The target was a response regulator transcription factor from Eggerthellaceae, possibly a single domain of it: MSAWKNLSLRRAEPPTQGGQSLETFIDQNLVAYGAARQLSKREAEVLRLVLLGKDNQNIATAMHLAPSTVKVHMHHILQKAERSNRKELIQDFWEFS

The starting binder was an antibody Fv: VH: QVQLVQSGAEVKKPGSSVKVSCKASGGFIKYLTVSWVRQAPGQGLEWMGWIRPLFESINYAQKFQGRVIITADESSNTAYMELNSLKSEDTAVYYCAKLKLYFGKRRSRRDIPVFEIWGQGTMVTVSS VL: DIVLTQTPLSLPVSLGDQASISCRSSQSLVDSNGNNFLHWYLQKPGQSPKLLIYKASNRASGVPDRFSGSGSGTDFTLKISRVEAEDLGVYFCSQSLDWSPFTFGAGTKLELK

Modelled complex:
């Protein structure tokens, strides 16, 4: 059994580190990451929501897009970042930062 | 930059257990790969295991399988290593370390892990 | 397990000397793309290890250019062009080709004559 599954993952508030919210830390680094991976503005917006833990339906709702459009953006982000899946993409961002 | 701060030194009796903490700052434990490495006095380094919370993945060195438990707690931003059934040869400084995974573009797809950032170490002394 | 053999185990120097440390692997550490899974760390007295060189030849951030790494496959070398007092300590090579377990050399103590 994974030791990770013994942890509470419920969050009422964004996590903080050193007095900064997760959102602030992401926003500080996302512009540089998007430039380095040649992401479009829409792709960077999708990635921001991915990094905040949103699934494709929540992203579609937040950006007023069809879920199929979000899936296309995800495909392009993965190709530009040279990653195979969502978790690898998230890791790529945090390793860049 | 990520920093790792470990719990203080411990003195233990044979047969007991120890749990060392490793608190991250400047980053989020969920997105780190955290390894545990020990060093007996005057000796080299010995890898014990790692945890990748994002991937819900844990790996233990075979030598420690069954005695070591590595966990992470997102709410406290802390990783833990617990070593059970302590023996005198378990006397060592225990380090947590953040791995950085170097990798090329898709055509060079192999992860190359490196111990990038180390905690300050925790001395665990096992004496009768 | 991949065994890393460091030579020498003790390296007495005078400040300003060039120092050279060898790490030999029981198995090739280079992949088909030329990536070497060999890294170097320095542990100063009373401190935790610090990354110096990754992928055989790349200096970590903040590491002075007097440190250089070379080699490929099974034979690797760390060189210090002019030893300074802050360079004293124990140097470890490490491999990350085989993750179960990651392994380290026994260390080379760089110390004053």
């Amino acid at each position: 059994m994974s030791a990770w599954k013994n942890l509470s993952l419920r969050r009422a508030e964004p996590p903080t580190q050193g007095g900064q919210s997760l959102e602030t830390f992401i926003d500080q680094n996302l512009v540089a990451y998007g430039a380095a991976r040649q992401l479009s503005k829409r792709e960077a917006e999708v990635l921001r929501l991915v990094l905040l833990g949103k699934d494709n339906q929540n992203i579609a709702t937040a950006m007023h897009l069809a879920p199929s459009t979000v899936k296309v953006h995800m495909h392009h982000i993965l190709q530009k970042a040279e990653r195979s899946n969502r978790k690898e993409l998230i890791q790529d961002f945090w390793e860049f930062s | 930059q990520v920093q790792l701060v470990q719990s203080g030194a411990e003195v233990k009796k044979p047969g007991s257990s120890v749990k060392v903490s490793c608190k991250a700052s400047g980053g989020f434990i969920k997105y780190l790969t955290v390894s545990w490495v020990r060093q007996a006095p005057g000796q080299g380094l010995e890898w014990m295991g790692w945890i990748r919370p994002l991937f819900e993945s844990i790996n233990y060195a075979q030598k420690f399988q069954g005695r070591v438990i590595i966990t992470a707690d997102e709410s406290s931003n802390t990783a833990y290593m617990e070593l059970n059934s302590l023996k005198s040869e378990d006397t060592a400084v225990y380090y947590c370390a953040k791995l950085k995974l170097y990798f090329g573009k898709r055509r060079s797809r192999r992860d190359i892990p490196v111990f990038e950032i180390w905690g300050q170490g925790t001395m665990v002394t096992v004496s009768s | 397990d991949i065994v890393l053999t460091q030579t020498p185990l003790s390296l007495p120097v005078s400040l300003g000397d060039q120092a050279s440390i060898s790490c030999r692997s029981s198995q090739s550490l280079v992949d088909s793309n030329g990536n070497n899974f060999l890294h170097w760390y320095l542990q100063k007295p009373g401190q935790s290890p610090k990354l110096l060189i990754y992928k055989a030849s790349n200096r970590a951030s903040g590491v002075p250019d007097r440190f250089s790494g070379s080699g490929s496959g099974t034979d690797f070398t760390l060189k210090i062009s002019r030893v300074e007092a802050e360079d004293l300590g124990v140097y470890f090579c490490s491999q990350s080709l085989d993750w179960s377990p990651f392994t380290f050399g026994a260390g080379t103590k760089l110390e004053l004559k």

The site comprised the target's helical residues L22, F25, R37 and a stretch from K87 to E95, with loop residues including P15, Q17, E82 and R83. It offered hydrophobic side chains alongside charged ones. Below, antibody residues carry their chain name and sequential numbers, and unprefixed residues belong to the target.

Nothing was measured: the structures were modelled, and every effect on binding was computed from them. Each step mutated the template, the best design up to that point.

Step 1 combined VH K30→P, F55→Y and R109→N, and was predicted to weaken binding greatly. VH K30 had rested against W4 and VH F55 against K87, E88 and Q91, while VH R109 had no steady partner. The variant could not be placed reliably, leaving the cause unclear.

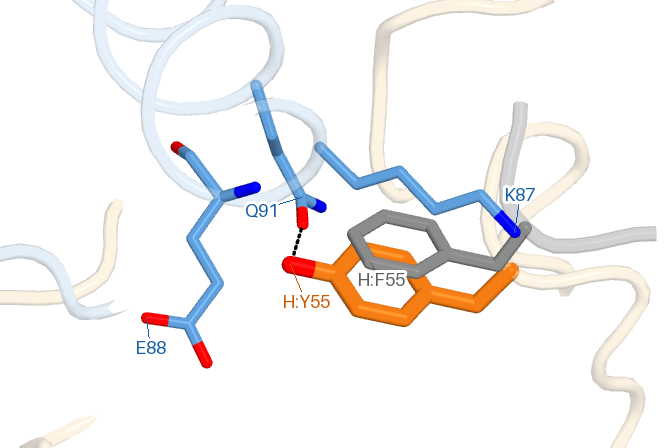
VH F55→Y beside target K87, E88 and Q91, with the old side chain gray, the new one orange and target residues blue. Throughout, dashed lines are the polar contacts of just the one model drawn; some don't hold up in repeat predictions, and the text doesn't count them.

Step 2, VH Y31→F with E56→D, left predicted binding about the same and was not kept. VH F31 covered I90 and W94 as tyrosine had, suggesting that the hydroxyl was dispensable. VH D56 traded contact with W4 for a glancing touch on K87.

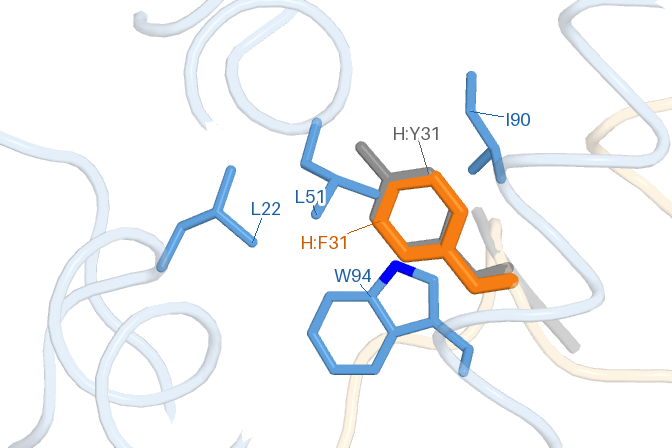
VH Y31→F with target L22, I90 and W94.

In step 3, VH F103→Q and D111→W were predicted to strengthen binding, and became the template. Position 103 exchanged packing on R83 for a hydrogen bond to R37. Where aspartate had lacked a partner, VH W111 lay against R83, Q91, D92 and E95 and hydrogen-bonded to E88. Tryptophan plausibly suited this patch because its ring can cover long polar side chains while donating a hydrogen bond. VH L101 also engaged Q91 and E95, although VH K98 lost its salt bridge to E95.

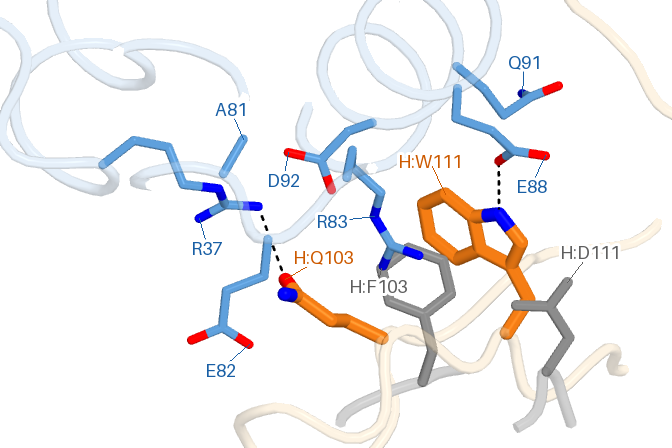
VH D111→W and F103→Q among target R37, R83, E88, Q91 and D92.

Step 4, VH L54→V with K100→E, was strongly disfavored by the calculation, and gave no dependable pose. In the template, VH L54 fitted against K87, I90 and Q91, its backbone bonded to K87, while VH K100 formed a salt bridge with E95. Valine may have been too short, and glutamate may have repelled E95.

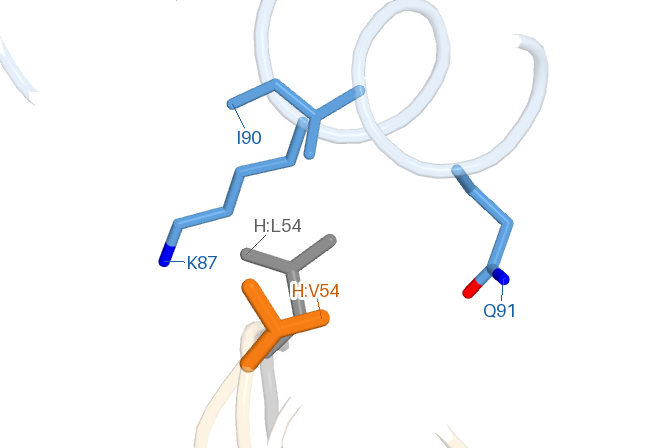
VH L54→V, laid onto the template's pose, near target K87, I90 and Q91.

For step 5, VH F28→P, L54→A and F55→W, the predicted effect was very negative. The pose was uncertain, but proline would have removed a ring spanning P15, Q17, L22, F25 and W94. The other mutations changed the bulk of both CDR-H2 residues lying on K87 and Q91.

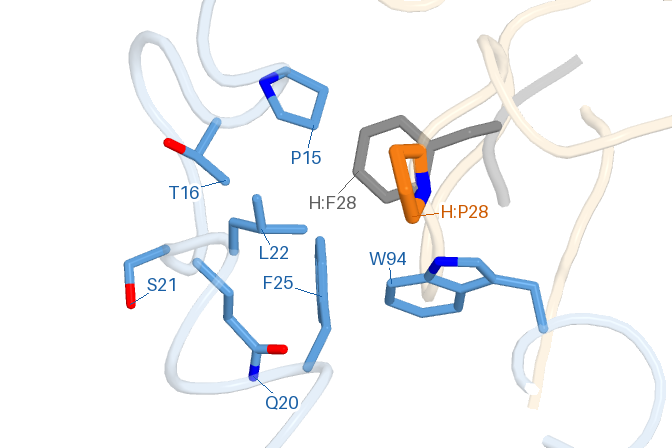
VH F28→P with target P15, L22, F25 and W94.

Step 6 introduced VH L54→W and K100→Y, and was predicted to bind far more weakly. No trustworthy pose emerged. Tryptophan may have crowded the leucine's place by I90, and tyrosine lacked the charge to pair with E95.

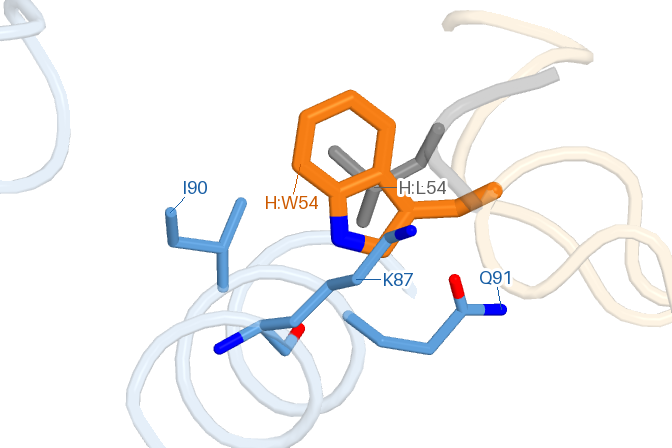
VH L54→W beside target K87, I90 and Q91.

In step 7, VH L99→A and Q103→F were predicted to diminish binding sharply. Position 99 only grazed E95 either way. The restored phenylalanine leaned on E82 and R83 instead of bonding to R37. The pose shifted, separating VH W111 from D92 and breaking the VH L54 backbone bond to K87.

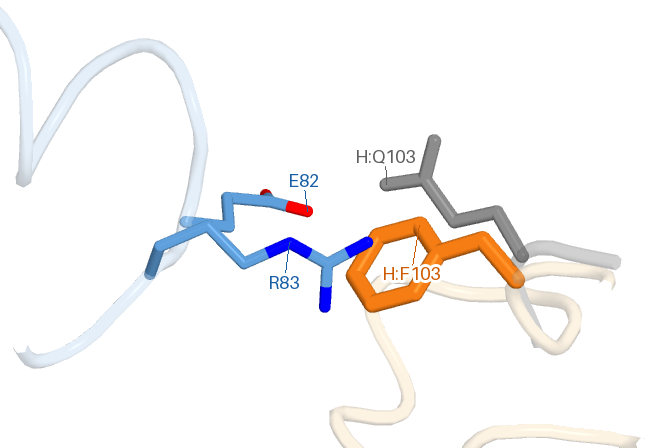
VH Q103→F near target E82 and R83, with the template laid onto the new pose.

Step 8, VH G27→R with F28→W, was predicted to boost binding and became the template. Glycine had merely brushed Q17, whereas arginine lay along F25 and W94 and hydrogen-bonded to the S97 backbone. VH W28 kept the hydrophobic contacts with L22, F25 and W94, reached S21 and bonded to the P15 backbone. Both side chains offered surface together with a hydrogen-bond donor, which probably outweighed losing the bond between VH N77 and Q17.

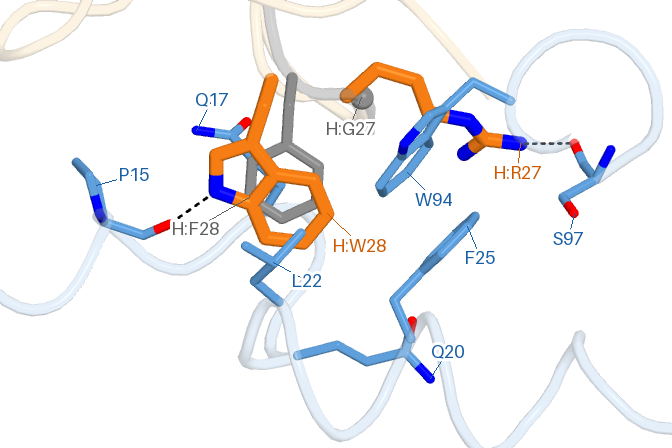
VH F28→W and G27→R among target P15, L22, F25, W94 and S97.

Step 9 brought VH L54→T, R107→Q and R109→F, with a strongly negative predicted effect. The smaller, polar threonine left I90 and Q91 and scarcely reached K87. VH Q107 lost a backbone bond to E82, and VH F109 lay on E82 and R83 without the arginine's hydrogen bonds to R83. The pose moved, also loosening VH W28 from P15 and Q17.

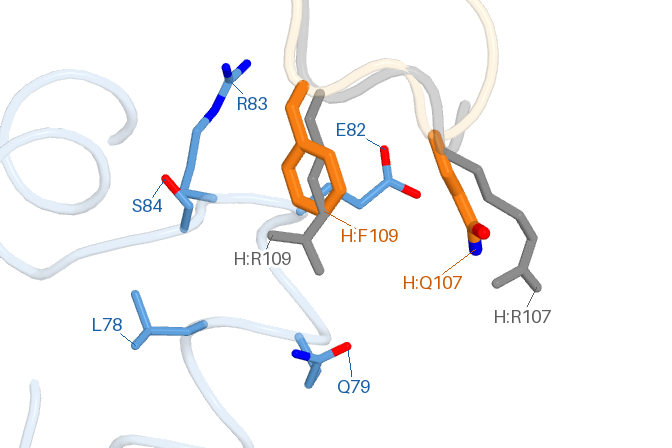
VH R109→F and R107→Q near target E82 and R83.

With VH Y31→F, Q103→I and R107→P, step 10 was favored by the calculation and became the template. VH F31 preserved the tyrosine's contacts, while VH I103 gave up the bond to R37 and VH P107 the backbone bond to E82. However, VH R109 gained a salt bridge to E82. Proline may have steadied CDR-H3, but the contacts did not clearly explain the gain.

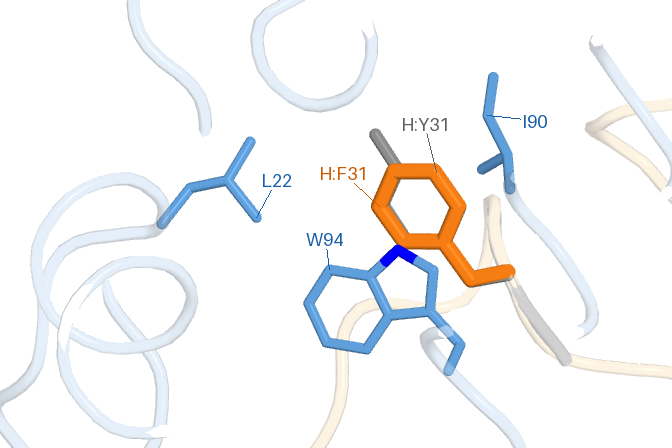
VH Y31→F beside target L22, I90 and W94.

Step 11, VH F31→Y with F55→I, was predicted to weaken binding substantially. Tyrosine made the same contacts as phenylalanine, but VH I55 retained only K87, leaving E88 and Q91. The pose shifted and VH L54 lost its bond to K87. Since position 31 had accepted either ring, the loss of the flat ring at 55 was the likelier cause.

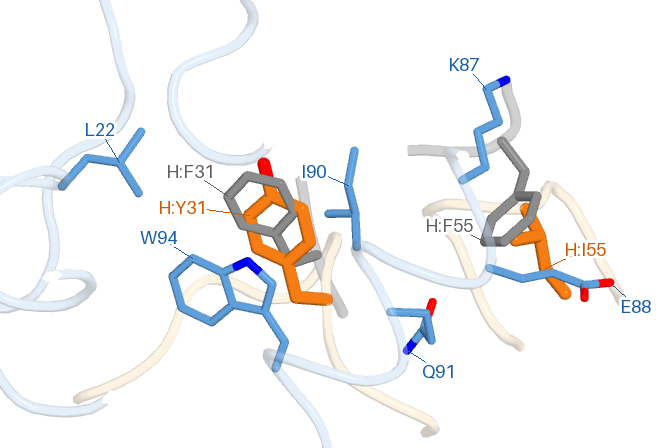
VH F31→Y and F55→I with target K87, E88, I90, Q91 and W94.

In step 12, VH L101→I and I103→E were predicted to diminish binding greatly. Isoleucine, which branches closer to the backbone, lost the leucine's close fit on Q91 and E95 and its backbone bond to E95. VH E103 formed a salt bridge with R83, but hydrogen bonds from VH F31 to Q91, VH R109 to R83 and VH W111 to E88 disappeared. The new charge pair apparently could not compensate.

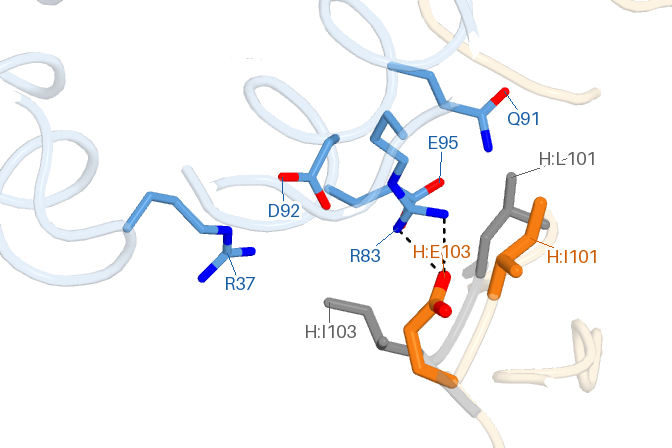
VH L101→I and I103→E among target R37, R83, Q91, D92 and E95.

Step 13 paired VH F55→L with R106→I, and the calculation heavily disfavored it. Like isoleucine before it, leucine reached only K87, and VH L54 again lost its backbone bond, suggesting that hydrophobicity alone was insufficient at 55. VH I106 forfeited a salt bridge to E82, and VH W111 lost its bond to E88.

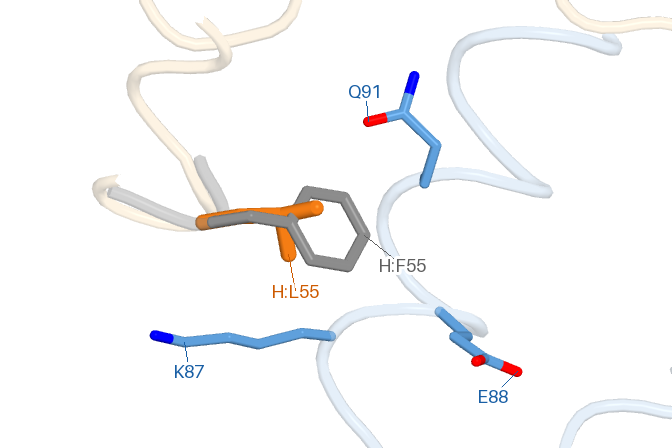
VH F55→L beside target K87, E88 and Q91.

For step 14, VH L101→A, I103→N and W111→P, the predicted effect was severely negative. Asparagine found a hydrogen bond to R83, but alanine hardly met E95, and proline kept none of the tryptophan's contacts. Shrinking both side chains probably left Q91 and E95 poorly covered.

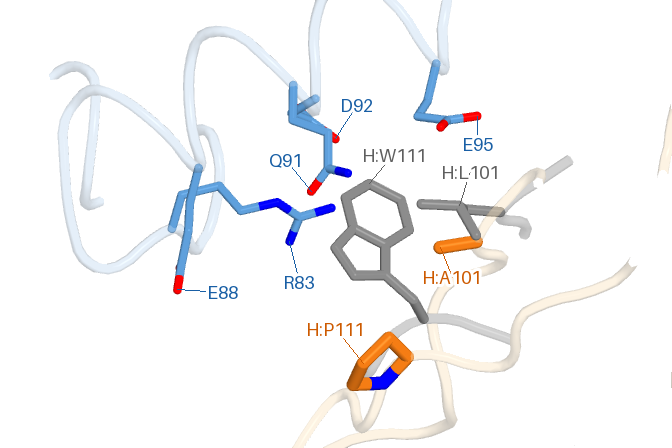
VH W111→P and L101→A with target R83, E88, Q91, D92 and E95.

Step 15, VH W28→L with R106→E, was predicted to bind much more weakly, and its pose was unresolved. Leucine could not donate the tryptophan's hydrogen bond to P15 and offered less surface to L22, F25 and W94. Glutamate would have put a like charge near E82.

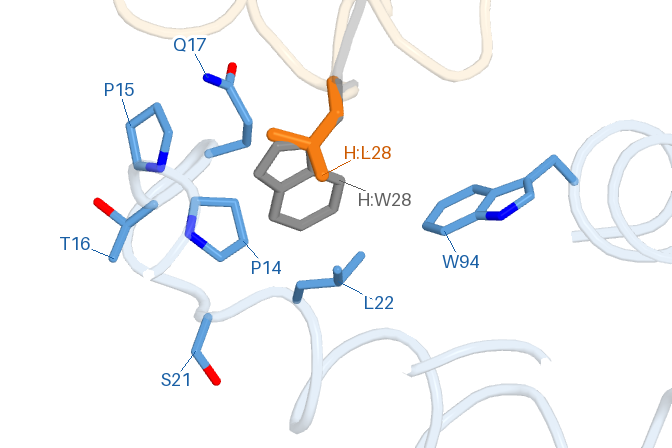
VH W28→L, laid onto the template's pose, near target P15, L22 and W94.

In step 16, VH F31→L and L54→F were predicted to weaken binding considerably. In a shifted pose, VH L31 moved from I90 and Q91 toward L22, and VH F54 left K87 and Q91 for I90 and W94. VH R27 made new hydrogen bonds, but neither it nor VH W28 still packed on W94. Swapping ring and leucine between these positions seemed to disturb the surrounding fit.

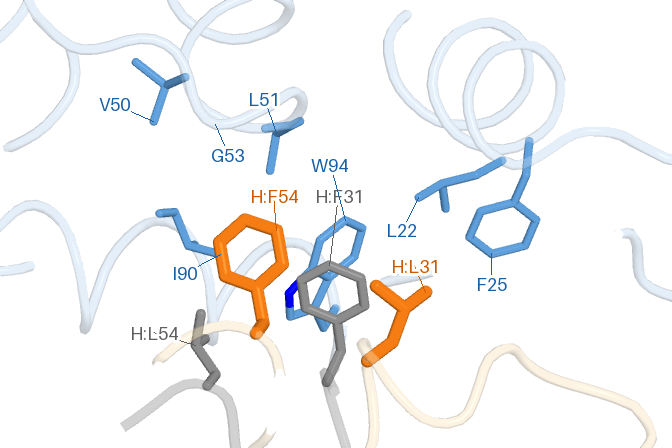
VH L54→F and F31→L with target L22, F25, I90 and W94.

Step 17, VH K30→E with W111→D, had a large negative predicted effect. Position 30 had no steady partner before or after. Aspartate paired with R83 but abandoned E88, Q91, D92 and E95. The pose shifted, and VH L101 stopped packing on E95 as VH K98 regained its salt bridge there. This near mirror of step 3 suggested that the tryptophan was worth more than those charge pairs.

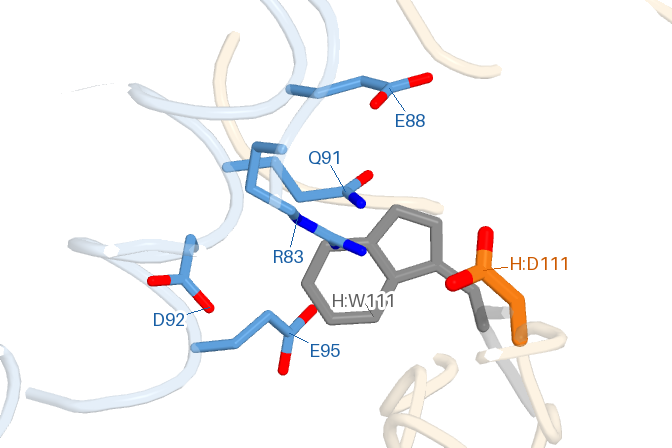
VH W111→D among target R83, E88, Q91, D92 and E95.

The best design was the template from step 10, carrying VH G27→R, F28→W, Y31→F, F103→I, R107→P and D111→W. It had a confidently modelled interface and was predicted to bind far more tightly than the start: VH: QVQLVQSGAEVKKPGSSVKVSCKASGRWIKFLTVSWVRQAPGQGLEWMGWIRPLFESINYAQKFQGRVIITADESSNTAYMELNSLKSEDTAVYYCAKLKLYIGKRPSRRWIPVFEIWGQGTMVTVSS VL: DIVLTQTPLSLPVSLGDQASISCRSSQSLVDSNGNNFLHWYLQKPGQSPKLLIYKASNRASGVPDRFSGSGSGTDFTLKISRVEAEDLGVYFCSQSLDWSPFTFGAGTKLELK

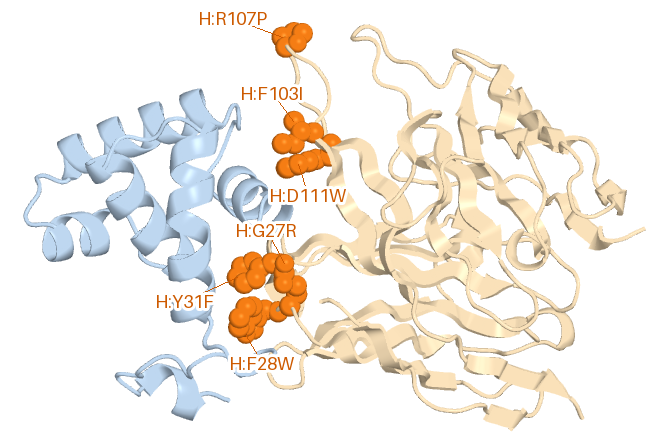
The final complex, with the target pale blue, the antibody pale orange and side chains differing from the start as orange spheres.

The predictions favored broad packing reinforced by hydrogen bonds, with the contacts coming from VH rather than VL. Around L22, F25, I90 and W94, they preferred VH R27, W28 and an aromatic ring at 31. Along K87, E88 and Q91, they favored leucine at VH 54 and phenylalanine at 55, with VH R52 bonding to Q91. The patch from R83 to E95 was best covered by VH W111 and L101, flanked by positive charges: VH K100 for E95, and VH R106 and R109 for E82.

The calculation disfavored designs that shrank these packing residues, changed VH L54 in either direction, removed or reversed those positive charges, or gained a salt bridge to R83 at the expense of packing. Because mutations always came in groups, each single-position preference remained an inference.